User: This face of the target sets a chemical puzzle. It mixes greasy side chains, which want to be buried against something equally greasy, with a crowd of acids, which want a positive charge or a hydrogen bond. A binder has to satisfy both at once. The target is a four helix bundle protein from Bacteroidota, and the binder is a 94-residue minibinder. Here are the sequences.
Target: MHNYQELKIWQEGRKLVKEIYLISAGFPKEEMYGLTSQIRRAAVSVPSNIAEETGRASDVEFQRFLDFALGSLFELETQTILANDLEYLKTEDFERVSLMIKSLIKMIVKFKSIL
Starting binder: MSLEEILIEARRQAVEDISKFKKYAEEKGDEKQLKIAESLEKLLSEARKYLPEKSYIRVVFTILFVIMKVFGGNLSDETKKKLEEFFKIKEELR

Predicted structure:
Amino acid sequence: MHNYQELKIWQEGRKLVKEIYLISAGFPKEEMYGLTSQIRRAAVSVPSNIAEETGRASDVEFQRFLDFALGSLFELETQTILANDLEYLKTEDFERVSLMIKSLIKMIVKFKSIL
Amino acid sequence: MSLEEILIEARRQAVEDISKFKKYAEEKGDEKQLKIAESLEKLLSEARKYLPEKSYIRVVFTILFVIMKVFGGNLSDETKKKLEEFFKIKEELR
Repeated sequence: MHNYQELKIWQEGRKLVKEIYLISAGFPKEEMYGLTSQIRRAAVSVPSNIAEETGRASDVEFQRFLDFALGSLFELETQTILANDLEYLKTEDFERVSLMIKSLIKMIVKFKSIL
Repeated sequence: MSLEEILIEARRQAVEDISKFKKYAEEKGDEKQLKIAESLEKLLSEARKYLPEKSYIRVVFTILFVIMKVFGGNLSDETKKKLEEFFKIKEELR
């Protein structure tokens, strides 16, 4: 069974959560129960799904939770596009977070391929 | 309506709306809107490569939500009603 804390995909997911909380702290207060809440929920879902099944899952079940994590990453990327359009993000923050999301997608896709 | 039927219809709507907004953005010379439409188009196709239906449909719904927020002023009333129906279905999914 995997110790999820030793998985690079989990570690990078944790870093992404921190970044999303930091950049979304600057979102307008009107978004607290809207985009801010949604983007943070999508971000937290990534490492949560990776951790959820590494302790007790078959490879098939682990694949399924990695699919949930990938889904959350695609949702998160979509939501950051909206946040950028609304001018809630500096260009450099948008670009940095977008690269983190794309990198983690690639890492999870690769991880799934060796299961 | 099955999950598969809902997904087919939602994806078809997203493809159609993205195509319309790419055309509008090109005609206006609006590089910002064109970039957004192209990003959504890439997301729609990339997510399809890697996700089973259950995960993919949520991404499609999120893309539709962004289309409504960014391009909603150019959507017909009929299209807006369809998007609202998809958002109700999204709320019902686990």
How does the starting binder handle the site?

Model: With helices 2 and 3 and the loop between them. The binder's Leu51, Ala47, Tyr50, Glu46 and Val59 all touch the target's Phe74, while its Phe65, Val66 and Lys69 lie against the target's Leu82. Around them, binder Lys32 pairs with target Glu87, binder Arg58 pairs with target Glu75, and binder Thr62 hydrogen-bonds to Glu75. All structures and binding outcomes discussed here are computed, not measured. Each step is compared with the best design so far, the parent.

User: Take p.Lys32Glu, p.Tyr50Trp, p.Pro52Thr and p.Val66Trp together, spread over helix 2, the loop and helix 3. Does binding to the target drop?

Model: Yes, it is predicted to drop a long way, so the parent stays. In the parent, Lys32 pairs with Glu87, Tyr50 touches Phe74 and Val109, Pro52 lies on Asp67, and Val66 covers Thr78 and Leu82. With all four changed, the model can't place the binder reliably, so no new contacts can be read. Glu32 would put a negative charge near an acid, a likely handicap, but the step can't apportion blame.

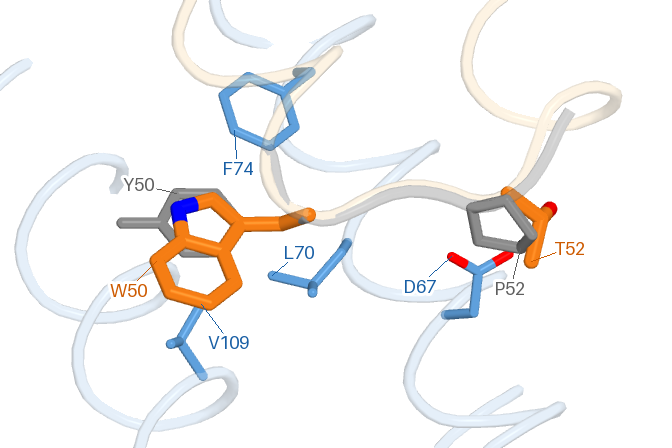
p.Tyr50Trp and p.Pro52Thr near target Asp67, Leu70, Phe74 and Val109, with the old side chains gray, the new ones orange and the target's residues blue. Dashes in these pictures mark polar contacts in a single prediction; a bond that most other predictions lack is treated as absent in the text.

User: Next, p.Leu51Phe alone, in the loop after helix 2. Does it make the binder stickier?

Model: No, much less sticky by prediction, and it is not kept. Leu51 sits against the target's Leu70, Gly71 and Phe74. The Phe51 variant gives no trustworthy pose, so its contacts are unknown. Phe is just as greasy but larger, so the likely problem is bulk.

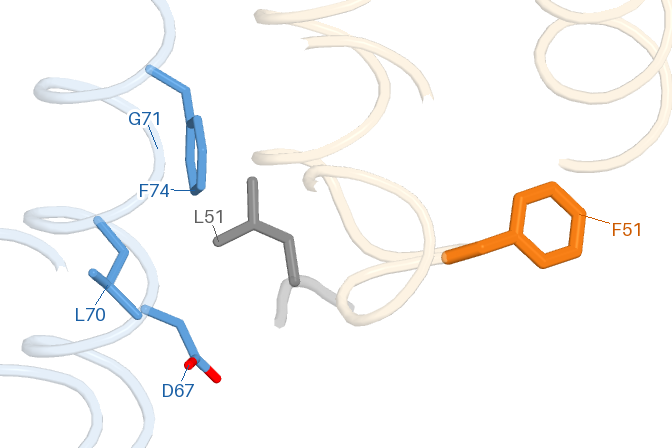
p.Leu51Phe laid onto the earlier design's pose, beside target Asp67, Leu70, Gly71 and Phe74.

User: And p.Leu51Ile at the same position? Does that bring stronger binding than the parent's?

Model: No, predicted binding weakens greatly, and Leu51 stays. Ile51 still touches Leu70 and Phe74 but loses Gly71. Leu and Ile are equally greasy and have the same number of atoms, so the shape of the side chain probably matters here.

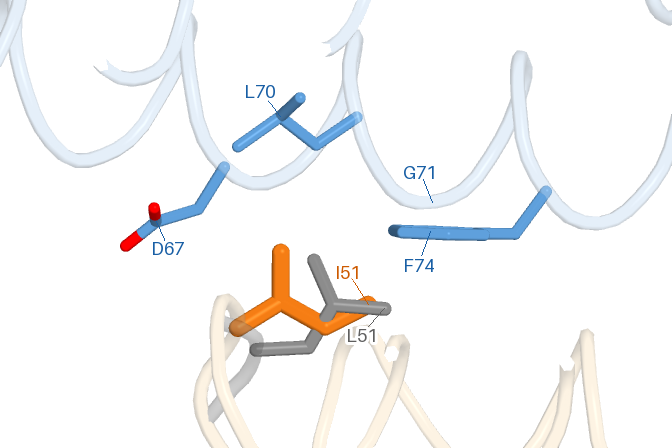
p.Leu51Ile beside target Asp67, Leu70, Gly71 and Phe74.

User: Would p.Thr62Lys, on helix 3, be an affinity-maturing change?

Model: No, it is expected to erode affinity badly, so Thr62 remains. Thr62 hydrogen-bonds to target Glu75 and also touches Thr78. Lys62 keeps both neighbors but not the hydrogen bond, and no salt bridge to Glu75 appears in its place. Binder Ser39 and Leu40 each gain contact with Ile81. Those gains apparently don't repay the lost polar contact.

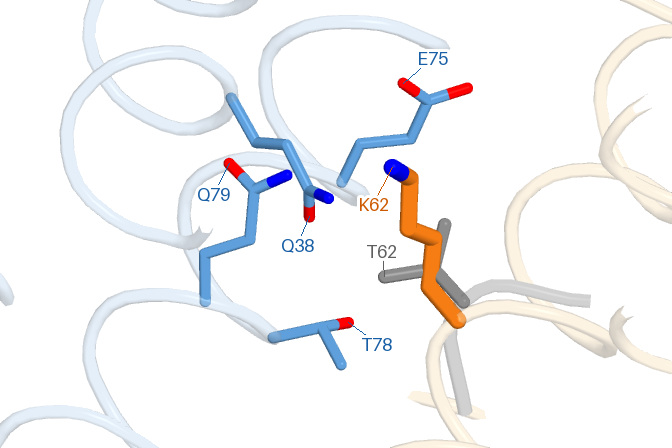
p.Thr62Lys with target Gln38, Glu75, Thr78 and Gln79.

User: I'm deciding whether to order p.Lys69Met, also on helix 3. Better or worse than the parent?

Model: Worse; predicted binding drops, and the parent is unchanged. The listed contact doesn't explain it, since Lys69 and Met69 both lie on the target's Leu82. What Met lacks is the positive charge, which may be useful near so many acids.

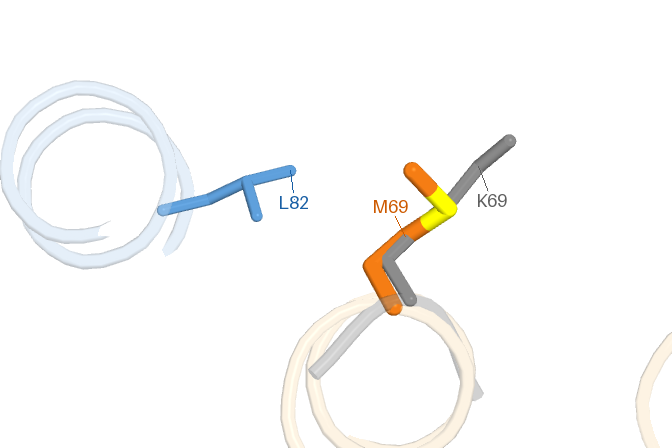
p.Lys69Met beside target Leu82.

User: Is p.Ala47Leu, on helix 2, favourable or unfavourable?

Model: Strongly unfavourable, according to the predictions, and it is dropped. Ala47 is a small residue resting on target Phe74. With Leu47 the model loses confidence in how the two proteins meet. Extra bulk where the parent has only a methyl group is the likely trouble.

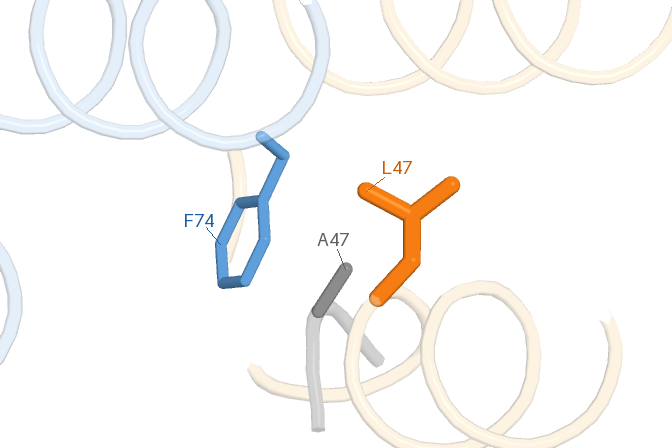
p.Ala47Leu beside target Phe74.

User: Now a group: p.Leu40Val, p.Ala47Phe, p.Tyr50Leu and p.Leu51Ala, along helix 2 and into the loop. Does binding drop?

Model: Yes, the predicted drop is large, and none of the four is carried forward. Leu40 only grazes Thr78 and Ile81 in the parent, but Ala47, Tyr50 and Leu51 all meet Phe74. The variant has no dependable pose. Ala51 gives up greasy surface while Phe47 adds bulk, so the set may fit Phe74 poorly, though no single member can be blamed.

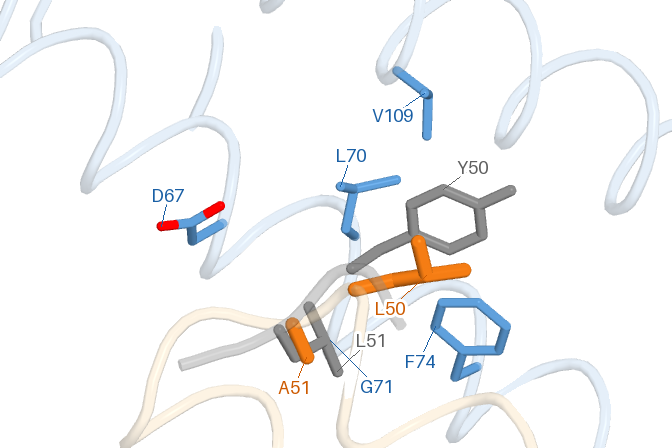
p.Leu51Ala and p.Tyr50Leu laid onto the earlier design's pose, near target Asp67, Leu70, Gly71, Phe74 and Val109.

User: How about p.Ile36Leu, p.Leu51Phe, p.Val66Asn and p.Val70Leu? Stickier?

Model: No, far less sticky in the predictions; the parent stands. Ile36 and Val70 both touch target Asp85, Leu51 covers Leu70, Gly71 and Phe74, and Val66 lies on Thr78 and Leu82. Once again the modelled complex is too uncertain to read. p.Leu51Phe is already predicted to be very harmful alone, so it probably contributes; the other three remain unseparated.

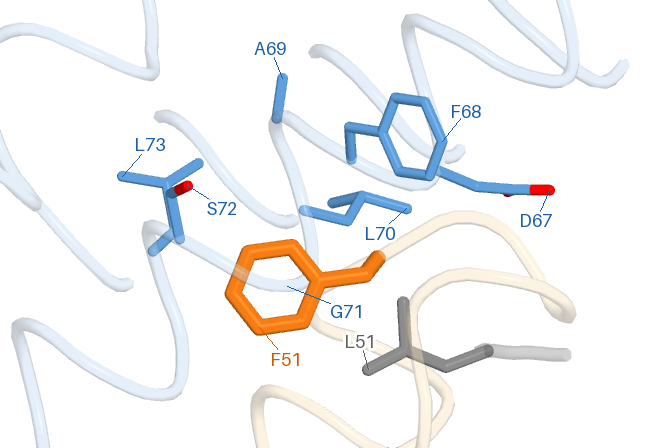
p.Leu51Phe, one of the four substitutions, laid onto the earlier design's pose near target Asp67, Leu70 and Gly71.

User: Does p.Leu40Ile, on helix 2, give stronger binding than the parent?

Model: No, binding is predicted to weaken greatly, and Leu40 is retained. Leu40 makes only light contact with target Thr78 and Ile81, and Ile40 makes no lasting contact at all. Losing so slight a touch hardly accounts for so large a fall, and the contacts offer no fuller explanation.

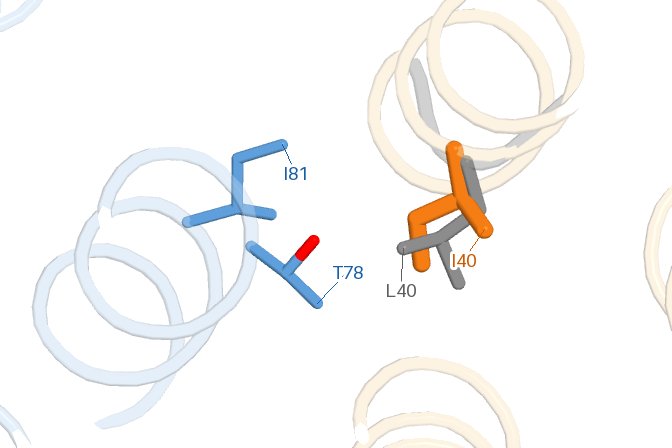
p.Leu40Ile near target Thr78 and Ile81.

User: Would p.Tyr50Ala, near the end of helix 2, mature affinity?

Model: No, it is predicted to erode affinity, so Tyr50 stays. Tyr50 touches Phe74 and Val109 on the target; Ala50 keeps Phe74 but no longer reaches Val109. The simplest inference is that Ala is too small to cover both.

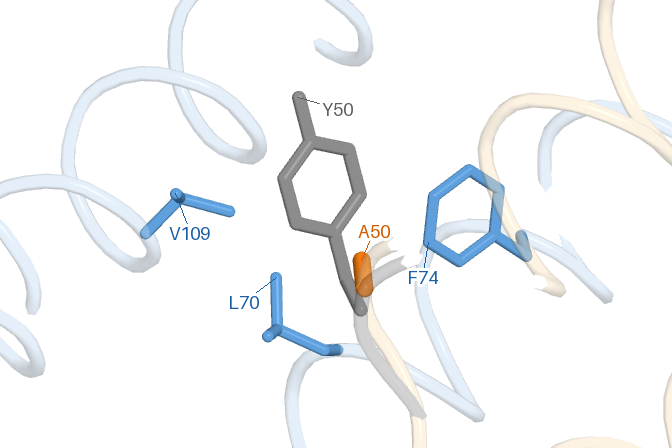
p.Tyr50Ala with target Leu70, Phe74 and Val109.

User: Suppose I might order p.Leu43Ile, on helix 2. Better or worse than the parent?

Model: Better; predicted binding improves, and Ile43 joins the parent. Leu43 touches Glu77 and Thr78, while Ile43 touches those two and Phe74. Elsewhere, binder Ile36 gains Ile81 and Leu51 gains Asp67, although the Lys32 to Glu87 salt bridge is no longer seen. The broader greasy contact probably outweighs that loss.

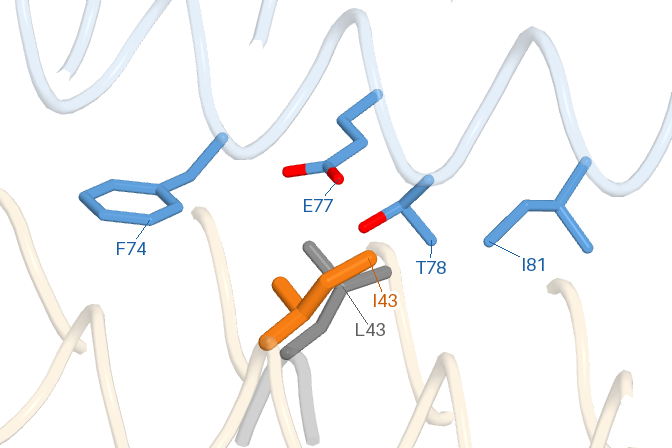
p.Leu43Ile near target Phe74, Glu77, Thr78 and Ile81.

User: With Ile43 in place, is p.Pro52Gly in the loop favourable or unfavourable?

Model: Neither; it looks neutral in the predictions, and Pro52 is kept. Pro52 lies against target Asp67. Gly52 instead hydrogen-bonds to Asp67 through its own backbone, and binder Ser55 gains a hydrogen bond to the same acid. These polar gains may offset the lost packing.

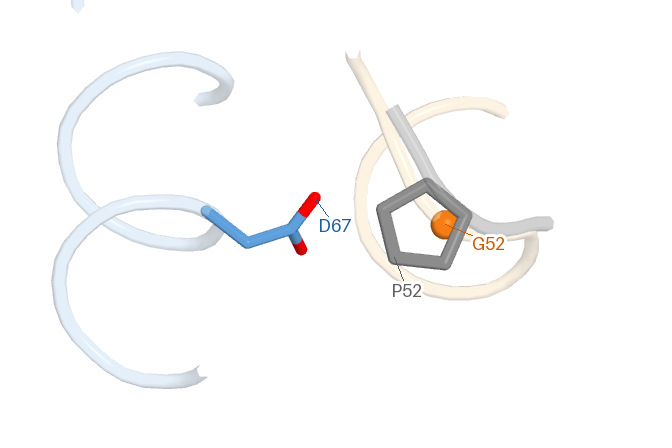
p.Pro52Gly beside target Asp67.

User: Back to position 50, with p.Tyr50Leu alone. Does binding drop?

Model: No, it is predicted to hold steady, so the parent keeps Tyr50. In this parent Tyr50 touches only Val109, whereas Leu50 touches Phe74 and Val109. Meanwhile, Ile43 loses Thr78. Leu seems greasy and large enough to stand in for Tyr, so the aromatic ring does not look essential.

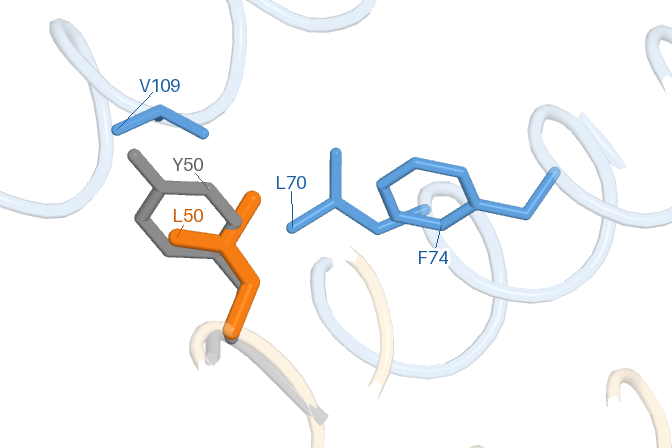
p.Tyr50Leu with target Leu70, Phe74 and Val109.

User: Try p.Ile36Val on helix 2 with p.Phe65Tyr, p.Lys69Arg and p.Val70Ile on helix 3. Does the set make the binder stickier?

Model: Yes, stickier by prediction, and all four enter the parent. Arg69 keeps Leu82 and adds a salt bridge with target Glu31. Ile70 keeps Asp85 and adds Leu82. Val36 holds Ile81 but gives up Asp85, and Tyr65 stays on Leu82. The new charge pairing is a plausible contributor, but the four are not tested apart.

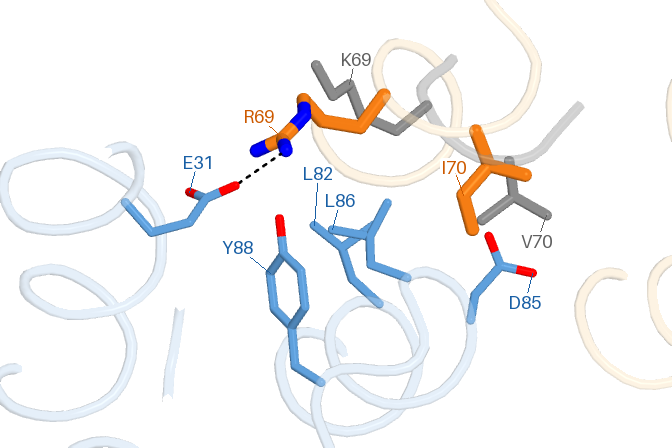
p.Lys69Arg and p.Val70Ile near target Glu31, Leu82, Asp85, Leu86 and Tyr88.

User: From that parent, do p.Ser39Leu, p.Glu46Tyr, p.Arg58Lys and p.Arg69Asn together bring stronger binding?

Model: No, binding is predicted to weaken severely, and all four are left out. Leu39 firms up a faint contact with Ile81, and Tyr46 stays on Phe74. But Lys58 only brushes Glu75, where Arg58 forms a salt bridge, and Asn69 keeps Leu82 while losing Glu31. Val59 also loses Gly71. Two weakened charge pairings may explain much of the fall, though the shares are unknown.

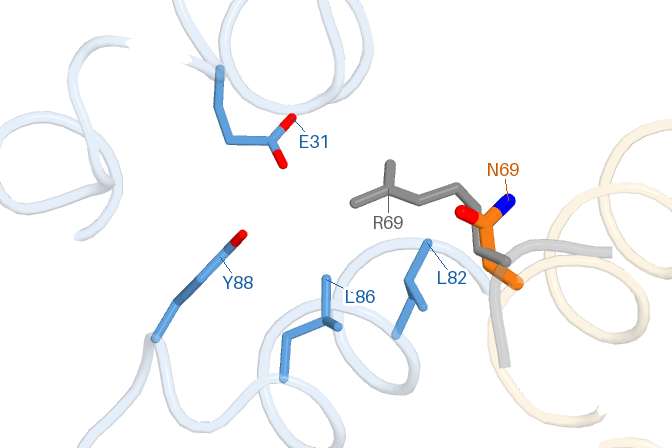
p.Arg69Asn near target Glu31, Leu82, Leu86 and Tyr88.

User: Would p.Arg11Tyr, p.Tyr24Glu, p.Tyr65Phe and p.Arg69Ile count as affinity-maturing?

Model: No, the set is predicted to erode affinity, and the parent holds. Positions 11 and 24, on helix 1, have no stable target contact before or after. Phe65 touches Leu82 more lightly than Tyr65 does, and Ile69 keeps Leu82 but cannot pair with Glu31. Loss of that charge is the likeliest factor, not a proven one.

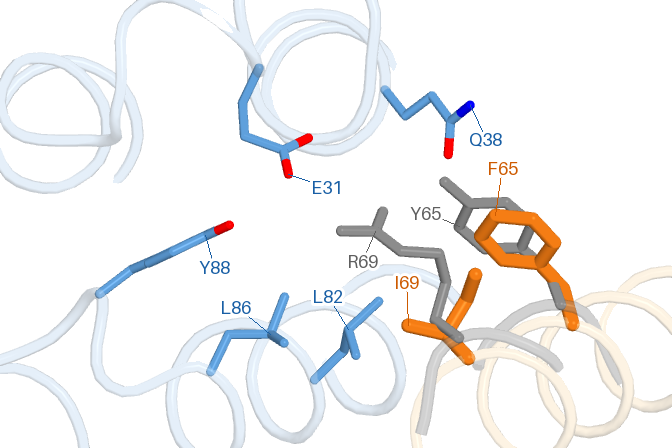
p.Arg69Ile and p.Tyr65Phe near target Glu31, Gln38, Leu82, Leu86 and Tyr88.

User: Should I order p.Gln33Asn, p.Tyr50Asp, p.Val59Arg and p.Val66Thr together? Better or worse than the parent?

Model: Worse; predicted binding falls sharply, and none is adopted. Gln33 barely meets Asp85, but Tyr50 covers Val109, Val59 covers Gly71 and Phe74, and Val66 covers Thr78 and Leu82. The variant yields no reliable pose. Placing charges at 50 and 59, against greasy target surface, is a likely cost, but the step doesn't separate them.

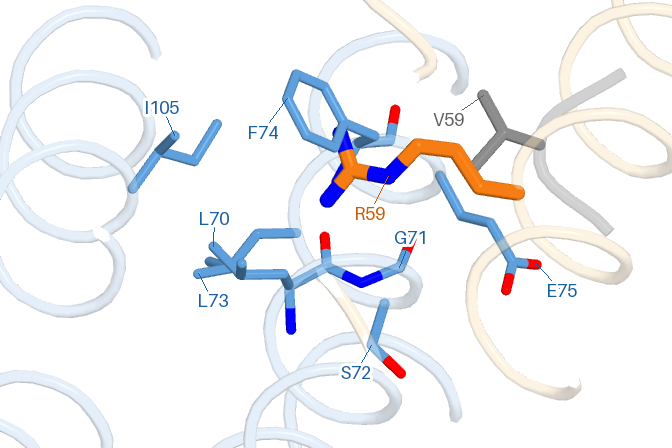
p.Val59Arg laid onto the earlier design's pose, near target Leu70, Gly71, Phe74 and Ile105.

User: Which design stands as the overall best?

Model: The parent from before that step, carrying p.Ile36Val, p.Leu43Ile, p.Phe65Tyr, p.Lys69Arg and p.Val70Ile. It is predicted to bind better than the start, with a confident modelled interface that again includes the Lys32 to Glu87 salt bridge.
Final binder: MSLEEILIEARRQAVEDISKFKKYAEEKGDEKQLKVAESLEKILSEARKYLPEKSYIRVVFTILYVIMRIFGGNLSDETKKKLEEFFKIKEELR

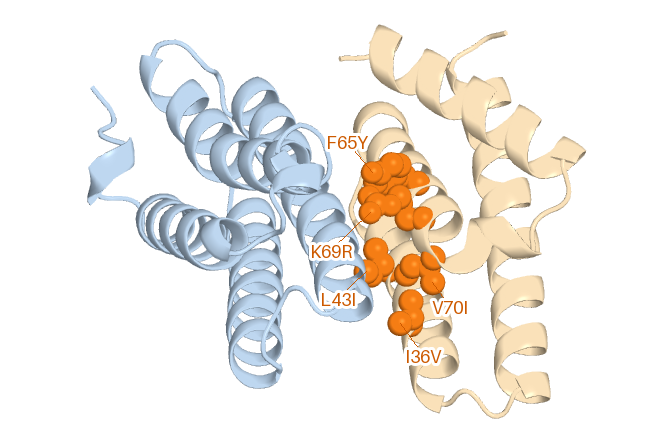
The whole final complex, with the target pale blue, the binder pale orange and the side chains that differ from the start shown as orange spheres.

User: So what does this target want from a binder?

Model: The predictions favor a closely fitted greasy core around target Phe74. Keep Leu at binder position 51, since Phe and Ile both fare much worse there, and keep position 47 small. Position 50 needs greasy reach: Tyr and Leu look equal, Ala falls short. Ile beats Leu at 43, yet Leu beats Ile at 40 and 51, so similar side chains are not interchangeable.

Around that core, answer the acids. Thr62 suits Glu75 better than Lys does. A positive charge at 69 looks valuable, with Arg pairing with Glu31, though Arg arrives in a group. Arg58 opposite Glu75 and Val at 59 and 66 are sensible to keep, but their replacements are tested only in groups. Pro52 can become Gly at no predicted cost. Avoid extra bulk against Phe74, charges facing greasy surface, and the loss of positive charge near the acids.